User: The target is the ribonuclease P protein component from a Rhodothermaceae bacterium: MGAAPVQRFPRSMRLKRRRLIRSLFDRSNPEVESVVTANIRILYRFVPRSATGTDAPVQVGFAPGRCRNAVQRNRLRRCMREAWRTHQYLINPKNFPSAESLILMILVRSPKHVEKLSKDIVQAMRSLSNRLNRYQEGVTSGP

The starting design is an 81-residue minibinder: MTLDELEDLIENKGLSLDEVEKAIREYARDNGLEWEPMKVAEEDGKIIWAFYFDSDEEPLFIYLSSNKKSRRFYNFEYIVI

Predicted complex (target, then binder):
């Protein structure tokens, strides 16, 4: 067990259920939304918390996307996990709908610029945070 | 058959849908994978097929598109999860 950042990325936060993962890639599902940067797409939606099998308010997965090389895929996953772990404070569960969890997939669109990927992930996470805050504001300002 | 070999069989070959489907089934069989088609889009000019391959290790989607007029498949896209 290394002196790992893992302490801030518990197993309950890992998106593992195949049905949930597949739902994020269903292009016909209007509940799935995305934020996009040059090299990263985040696919996300809310699900009932019971569907996750945990009490975690957020579950995240990391998809290396179109990348043939297994060593490179593992490098991309490590990069995405570290960026998520260190910037997850940007996603505030207090704004979530009652009894729901956010599930998301961080997907690499282009693996060419791994050295810039971390910045792109953080930019995507900030965009997501802004989108989620606006969703909450829209709901409360509707009446 | 590996994912690279599947891509080599399909990409830029102008295969028919039947030929593509045969290659997909062989790939799934060789790797012991369950698979399922996902929503297909058909638009002016394009036919799009999506296939989800269920795997404990690295599940993936394969997206294939063709020119609607020729109905031949030239593009091969995939997303490893």

Where do they meet?

Advisor: At an arginine-rich site. The target presents R18, R22, R73 and R77 on helices, R27, R66 and R68 on loops, and a hydrophobic patch of F25, M105 and L107. All structures and binding effects here are predictions and may be mistaken. Each candidate edits the template, meaning the best binder so far.

User: Binder E7 forms salt bridges with target R66 and R68, and E58 with target R73 and R77. With E7->Y and E58->T, does the predicted hold change?

Advisor: Yes, it loosens, so the template stays. The candidate cannot be placed reliably on the target. Removing two acids that face arginines probably costs attraction, though their shares cannot be separated.

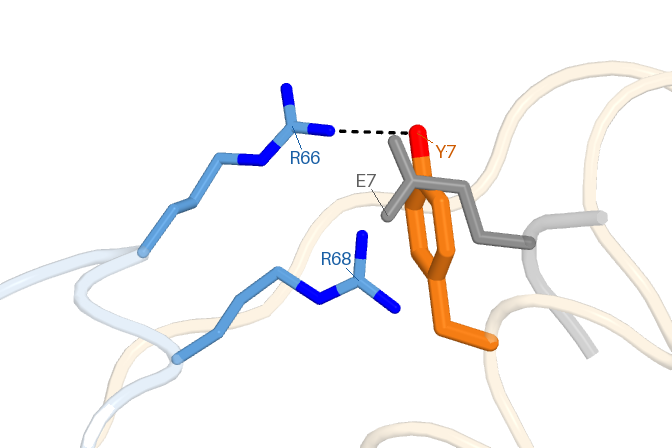
E7->Y beside target R66 and R68, with the old side chain gray, the new one orange and target residues blue. Throughout, dashed lines are the polar contacts of just the one model drawn; a bond that most other predictions lack is treated as absent in the text.

User: Binder V40, in a loop, has no consistent target contact. Is predicted binding preserved, improved or reduced following V40->P?

Advisor: Greatly improved, and this becomes the template. P40 only grazes target S28, but its neighbor A41 now rests against target R27 and S28. Proline restricts the backbone, so it may hold the loop in a shape that fits.

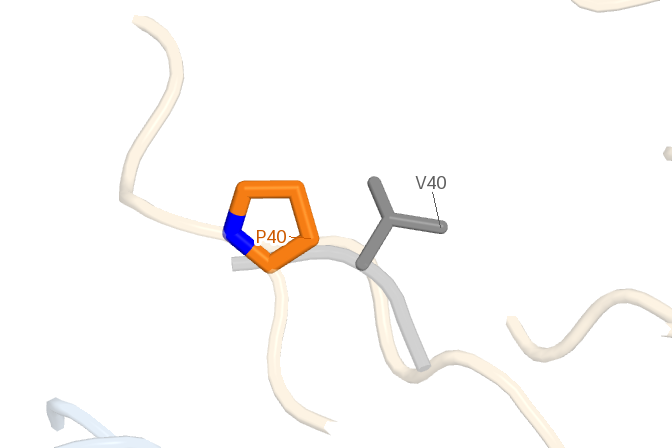
V40->P, with no target residue near enough to draw.

User: Binder M38 lies against target D26, and Y52 against target R18 and R22. M38->E with Y52->R: good idea or bad?

Advisor: Bad idea; predicted binding drops sharply, and neither edit is kept. No dependable complex emerges. Charge repulsion is a plausible cause, since the edits put an acid near target D26 and an arginine among arginines.

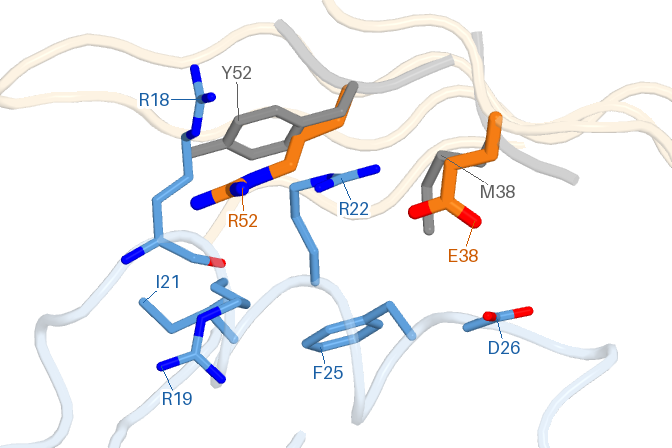
M38->E and Y52->R overlaid on the template's pose, near target R18, R22 and D26.

User: Binder E77 brushes target R66, while Y78 leans on target R66 and R68 and hydrogen-bonds to R68. Would E77->R with Y78->F be a gain or a loss?

Advisor: A large predicted loss, so the template stands. Binder R77 finds no lasting partner, and F78 keeps only target R66. New contacts elsewhere, including a salt bridge from binder D4 to target R66, do not compensate. The missing hydroxyl, the added positive charge or both may be responsible.

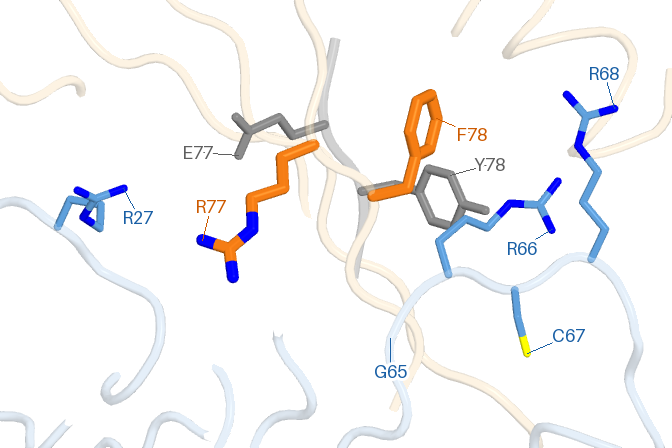
E77->R and Y78->F near target R27, R66 and R68.

User: Binder V80 touches target R73 and makes a backbone hydrogen bond with target G65. Is V80->A worth synthesizing for tighter binding?

Advisor: No, it is predicted to bind worse, and valine stays. The backbone bond survives, but the R73 contact goes. Alanine is probably too short to reach the arginine's nonpolar stem.

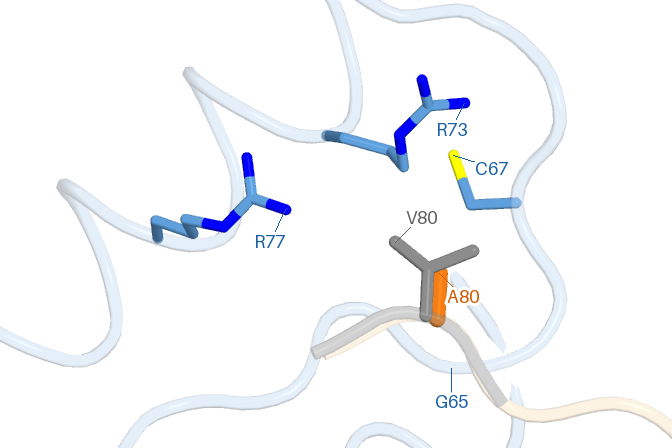
V80->A near target G65, R73 and R77.

User: Binder E43 forms a salt bridge with target R27, and Y52 sits against target R18 and R22. What is your verdict on E43->R with Y52->F: help, hindrance or neither?

Advisor: A predicted help, and both enter the template. R43 has no regular target contact, F52 keeps target R22, and binder E77 takes over the salt bridge to target R27. That handover may make E43 dispensable, but the contacts do not clearly explain the gain, and neither edit can claim it alone.

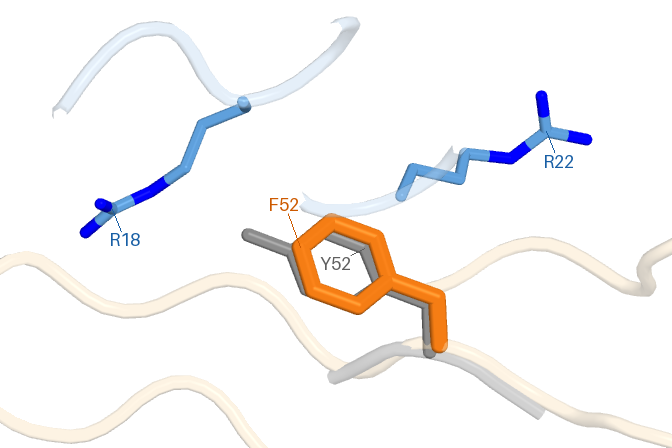
Y52->F beside target R18 and R22.

User: Binder P40 skims target S28, and E77 pairs with target R27. If we swap in P40->T and E77->P, does the binder hold on any differently?

Advisor: Yes, its predicted hold is far weaker, with no trustworthy placement, so the template is unchanged. Threonine may relax the loop, while proline at 77 removes the acid and could distort its strand.

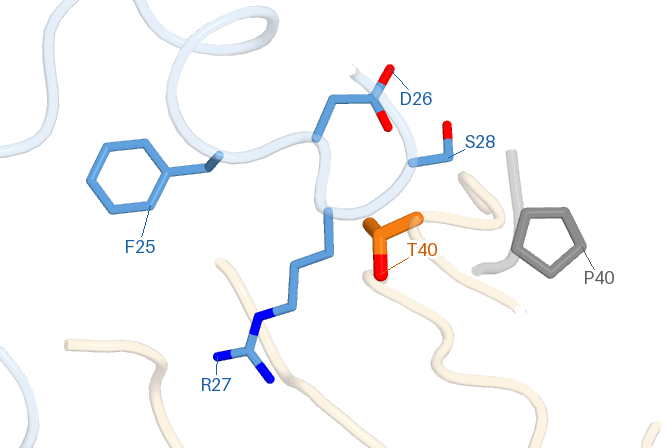
P40->T overlaid on the template's pose, near target D26, R27 and S28.

User: Binder A41 nestles against target R27 and S28, and I48 just reaches R27. Do A41->T and I48->V preserve, improve or reduce binding?

Advisor: They reduce it in the prediction and are set aside. Both new residues keep the same partners, so the contacts leave this unexplained. Threonine might crowd a snug spot, or valine might support the binder's sheet less well.

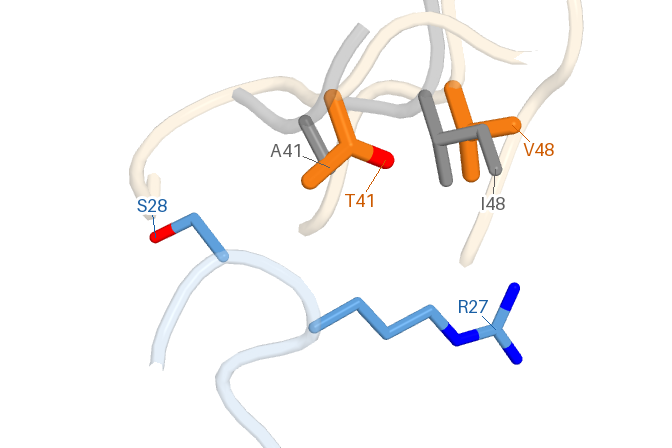
A41->T and I48->V beside target R27 and S28.

User: In the current template, binder V80 still meets target G65 and R73. Is V80->A a good or bad idea here?

Advisor: Bad idea; predicted affinity falls and V80 remains. Again the G65 backbone bond persists while the R73 contact disappears. The same result in two templates strengthens the inference that this side chain's bulk matters.

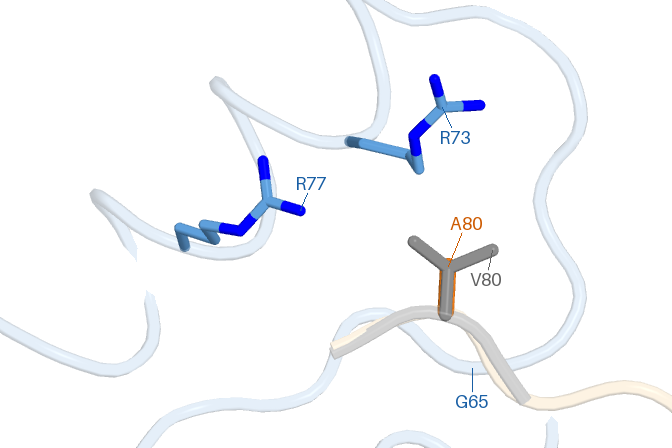
V80->A alongside target G65, R73 and R77.

User: Binder A41 contacts target R27 and S28, and D56 has a backbone hydrogen bond to target R18. Would A41->N with D56->W be a gain or a loss?

Advisor: A heavy predicted loss, and neither carries forward. N41 keeps R27 but loses S28, and W56 gives up the hydrogen bond, hardly reaching R18. Both spots may prefer small residues, and losing an acid near R18 could add to the cost.

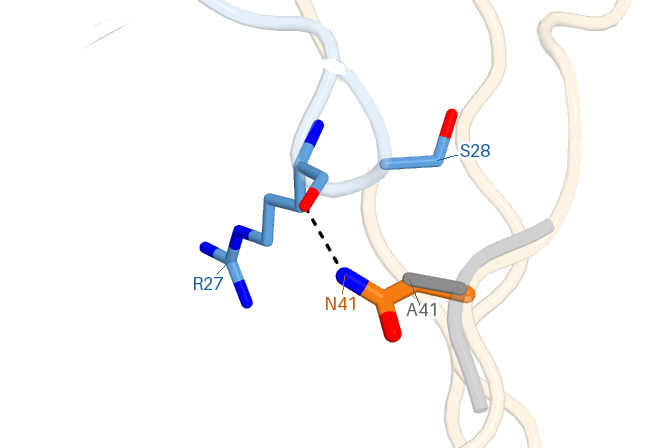
A41->N next to target R27 and S28.

User: Binder D4 forms a salt bridge with target R68, and M38 lies across target R22 and D26. Is D4->E with M38->F worth making?

Advisor: No, it is expected to bind far worse, so we keep the template. E4 retains the salt bridge, F38 adds target F25, and the backbone of binder P37 bonds to target R22, while binder K39 loses target S28. These contacts hardly account for so large a drop, and either edit could cause it.

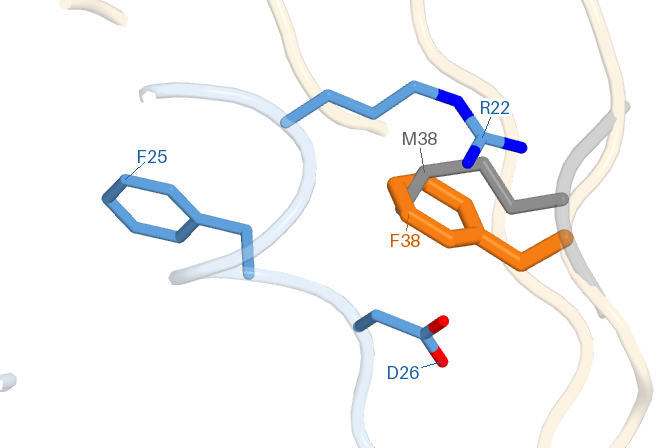
M38->F against target R22, F25 and D26.

User: Binder E36 lies along target R22 and forms a salt bridge with it, and K39 rests on target S28. Your verdict on E36->D with K39->S?

Advisor: A predicted hindrance, so both are dropped. D36 keeps the salt bridge without the close packing, and S39 only brushes target D26 and S28. Although binder P37 gains a backbone bond to R22, the shorter side chains probably cover too little surface.

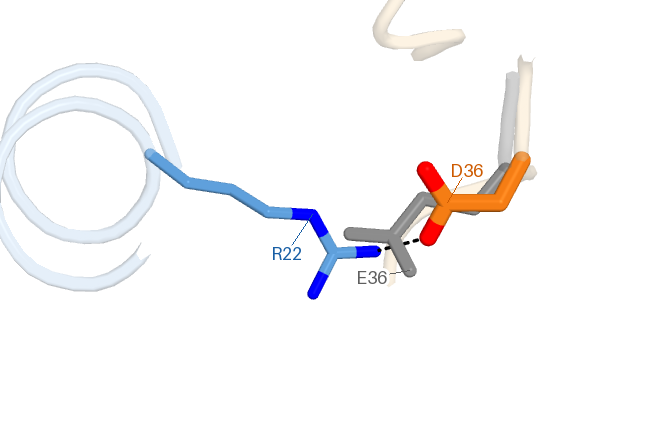
E36->D facing target R22.

User: Binder M38 covers target R22 and D26, while E58 bridges target R73 and R77 and lies against the latter. Do M38->D and E58->D change the hold?

Advisor: Yes, the modelled hold weakens greatly, and the template stays. D38 trades its packing for a salt bridge to R22, and D58 still bridges both arginines. However, binder K39, A41 and P59 lose contact with target S28, R27 and R18, respectively. Charge pairing apparently cannot replace a close fit.

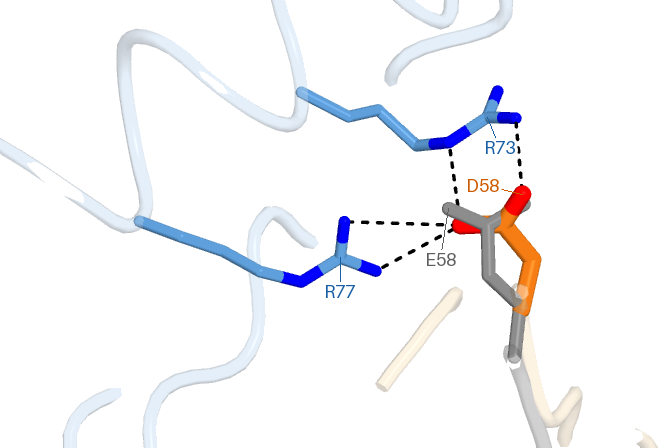
E58->D facing target R73 and R77.

User: Binder F52 presses on target R22, and E77 pairs with target R27. Is binding preserved, improved or reduced following F52->L and E77->K?

Advisor: Sharply reduced in the prediction, so neither is adopted. L52 still touches R22, but K77 puts a positive charge beside R27. Repulsion replacing attraction is a likely cause, though losing the aromatic ring may also matter.

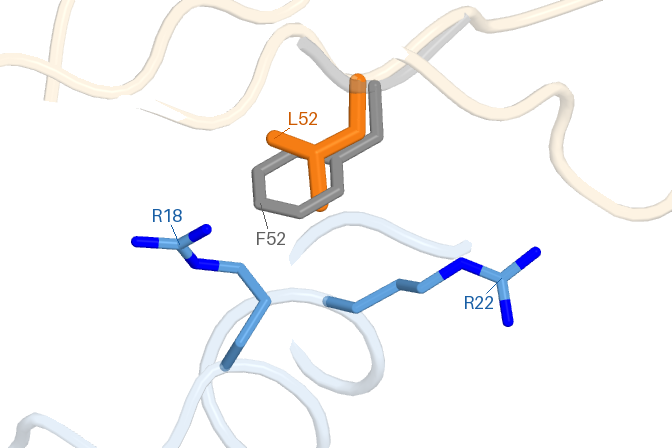
F52->L near target R18 and R22.

User: Binder E58 bridges target R73 and R77, and V80 meets target G65 and R73. E58->G with V80->L: good idea or bad?

Advisor: Bad idea; computed binding declines, leaving the template as it is. L80 keeps valine's contacts, while G58 loses its hold on both arginines. Binder E57 picks up target R73, but binder E7 and S55 lose their links to target R68 and R18. The missing glutamate is a plausible culprit, though leucine is not tested alone.

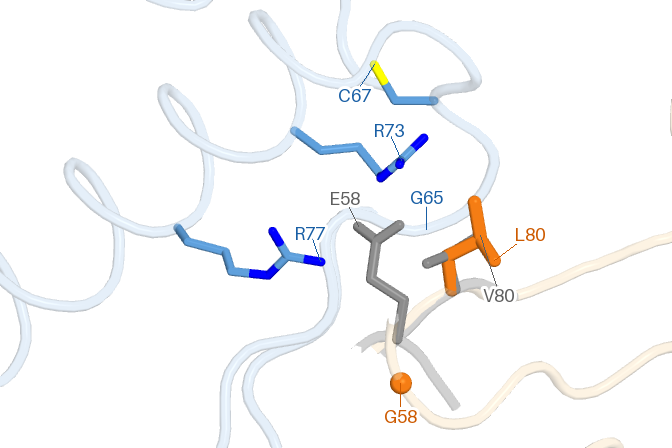
E58->G and V80->L near target G65, R73 and R77.

User: Binder M38 sits on target R22 and D26, and F61 on target I21, R22 and F25. Would M38->Y with F61->V be a gain or a loss?

Advisor: A predicted gain, and this becomes the template. Y38 spans target R22, F25 and D26 and hydrogen-bonds to the backbone of R22, while V61 keeps only F25. Binder P37 also bonds to R22, and V80 reaches target P64. Phenylalanine at 38 appeared in a much poorer candidate, so the hydroxyl may matter, or the smaller V61 may make room for a ring. The differing partner edits leave this open.

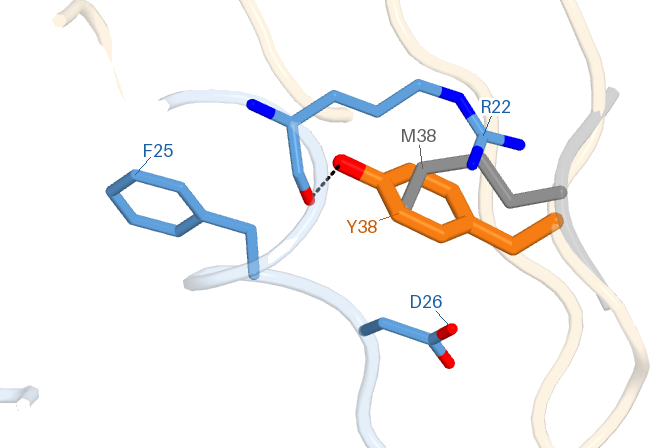
M38->Y against target R22, F25 and D26.

User: Which design is best overall?

Advisor: That last one, predicted to bind far better than the start, with a confidently modelled interface. It carries M38->Y, V40->P, E43->R, Y52->F and F61->V: MTLDELEDLIENKGLSLDEVEKAIREYARDNGLEWEPYKPAERDGKIIWAFFFDSDEEPLVIYLSSNKKSRRFYNFEYIVI

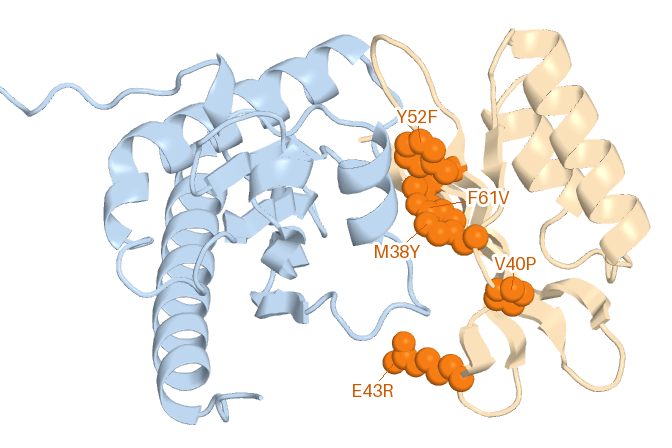
The final complex, with the target pale blue, the binder pale orange and side chains changed from the start as orange spheres.

User: What does this target want from a binder?

Advisor: The predictions favor acids facing its arginines: binder D4 at target R68, E7 at R66, E36 at R22, D54 at R18, E58 at R73 and R77, and E77 at R27.

They also favor close packing. Binder Y38 and F52 set rings against target R22, Y78 meets target R66, and V61, I79 and I81 cover the patch around target F25. The clearest lessons, from single edits, are proline at binder position 40 and valine over alanine at 80, where the backbone pairs with target G65.

Paired edits suggest, less firmly, keeping binder A41 small and avoiding shorter acids at 36 and 58, acids at 38, and positive charges at 52 and 77. The designs predicted to bind best match the target's charge while keeping a snug fit.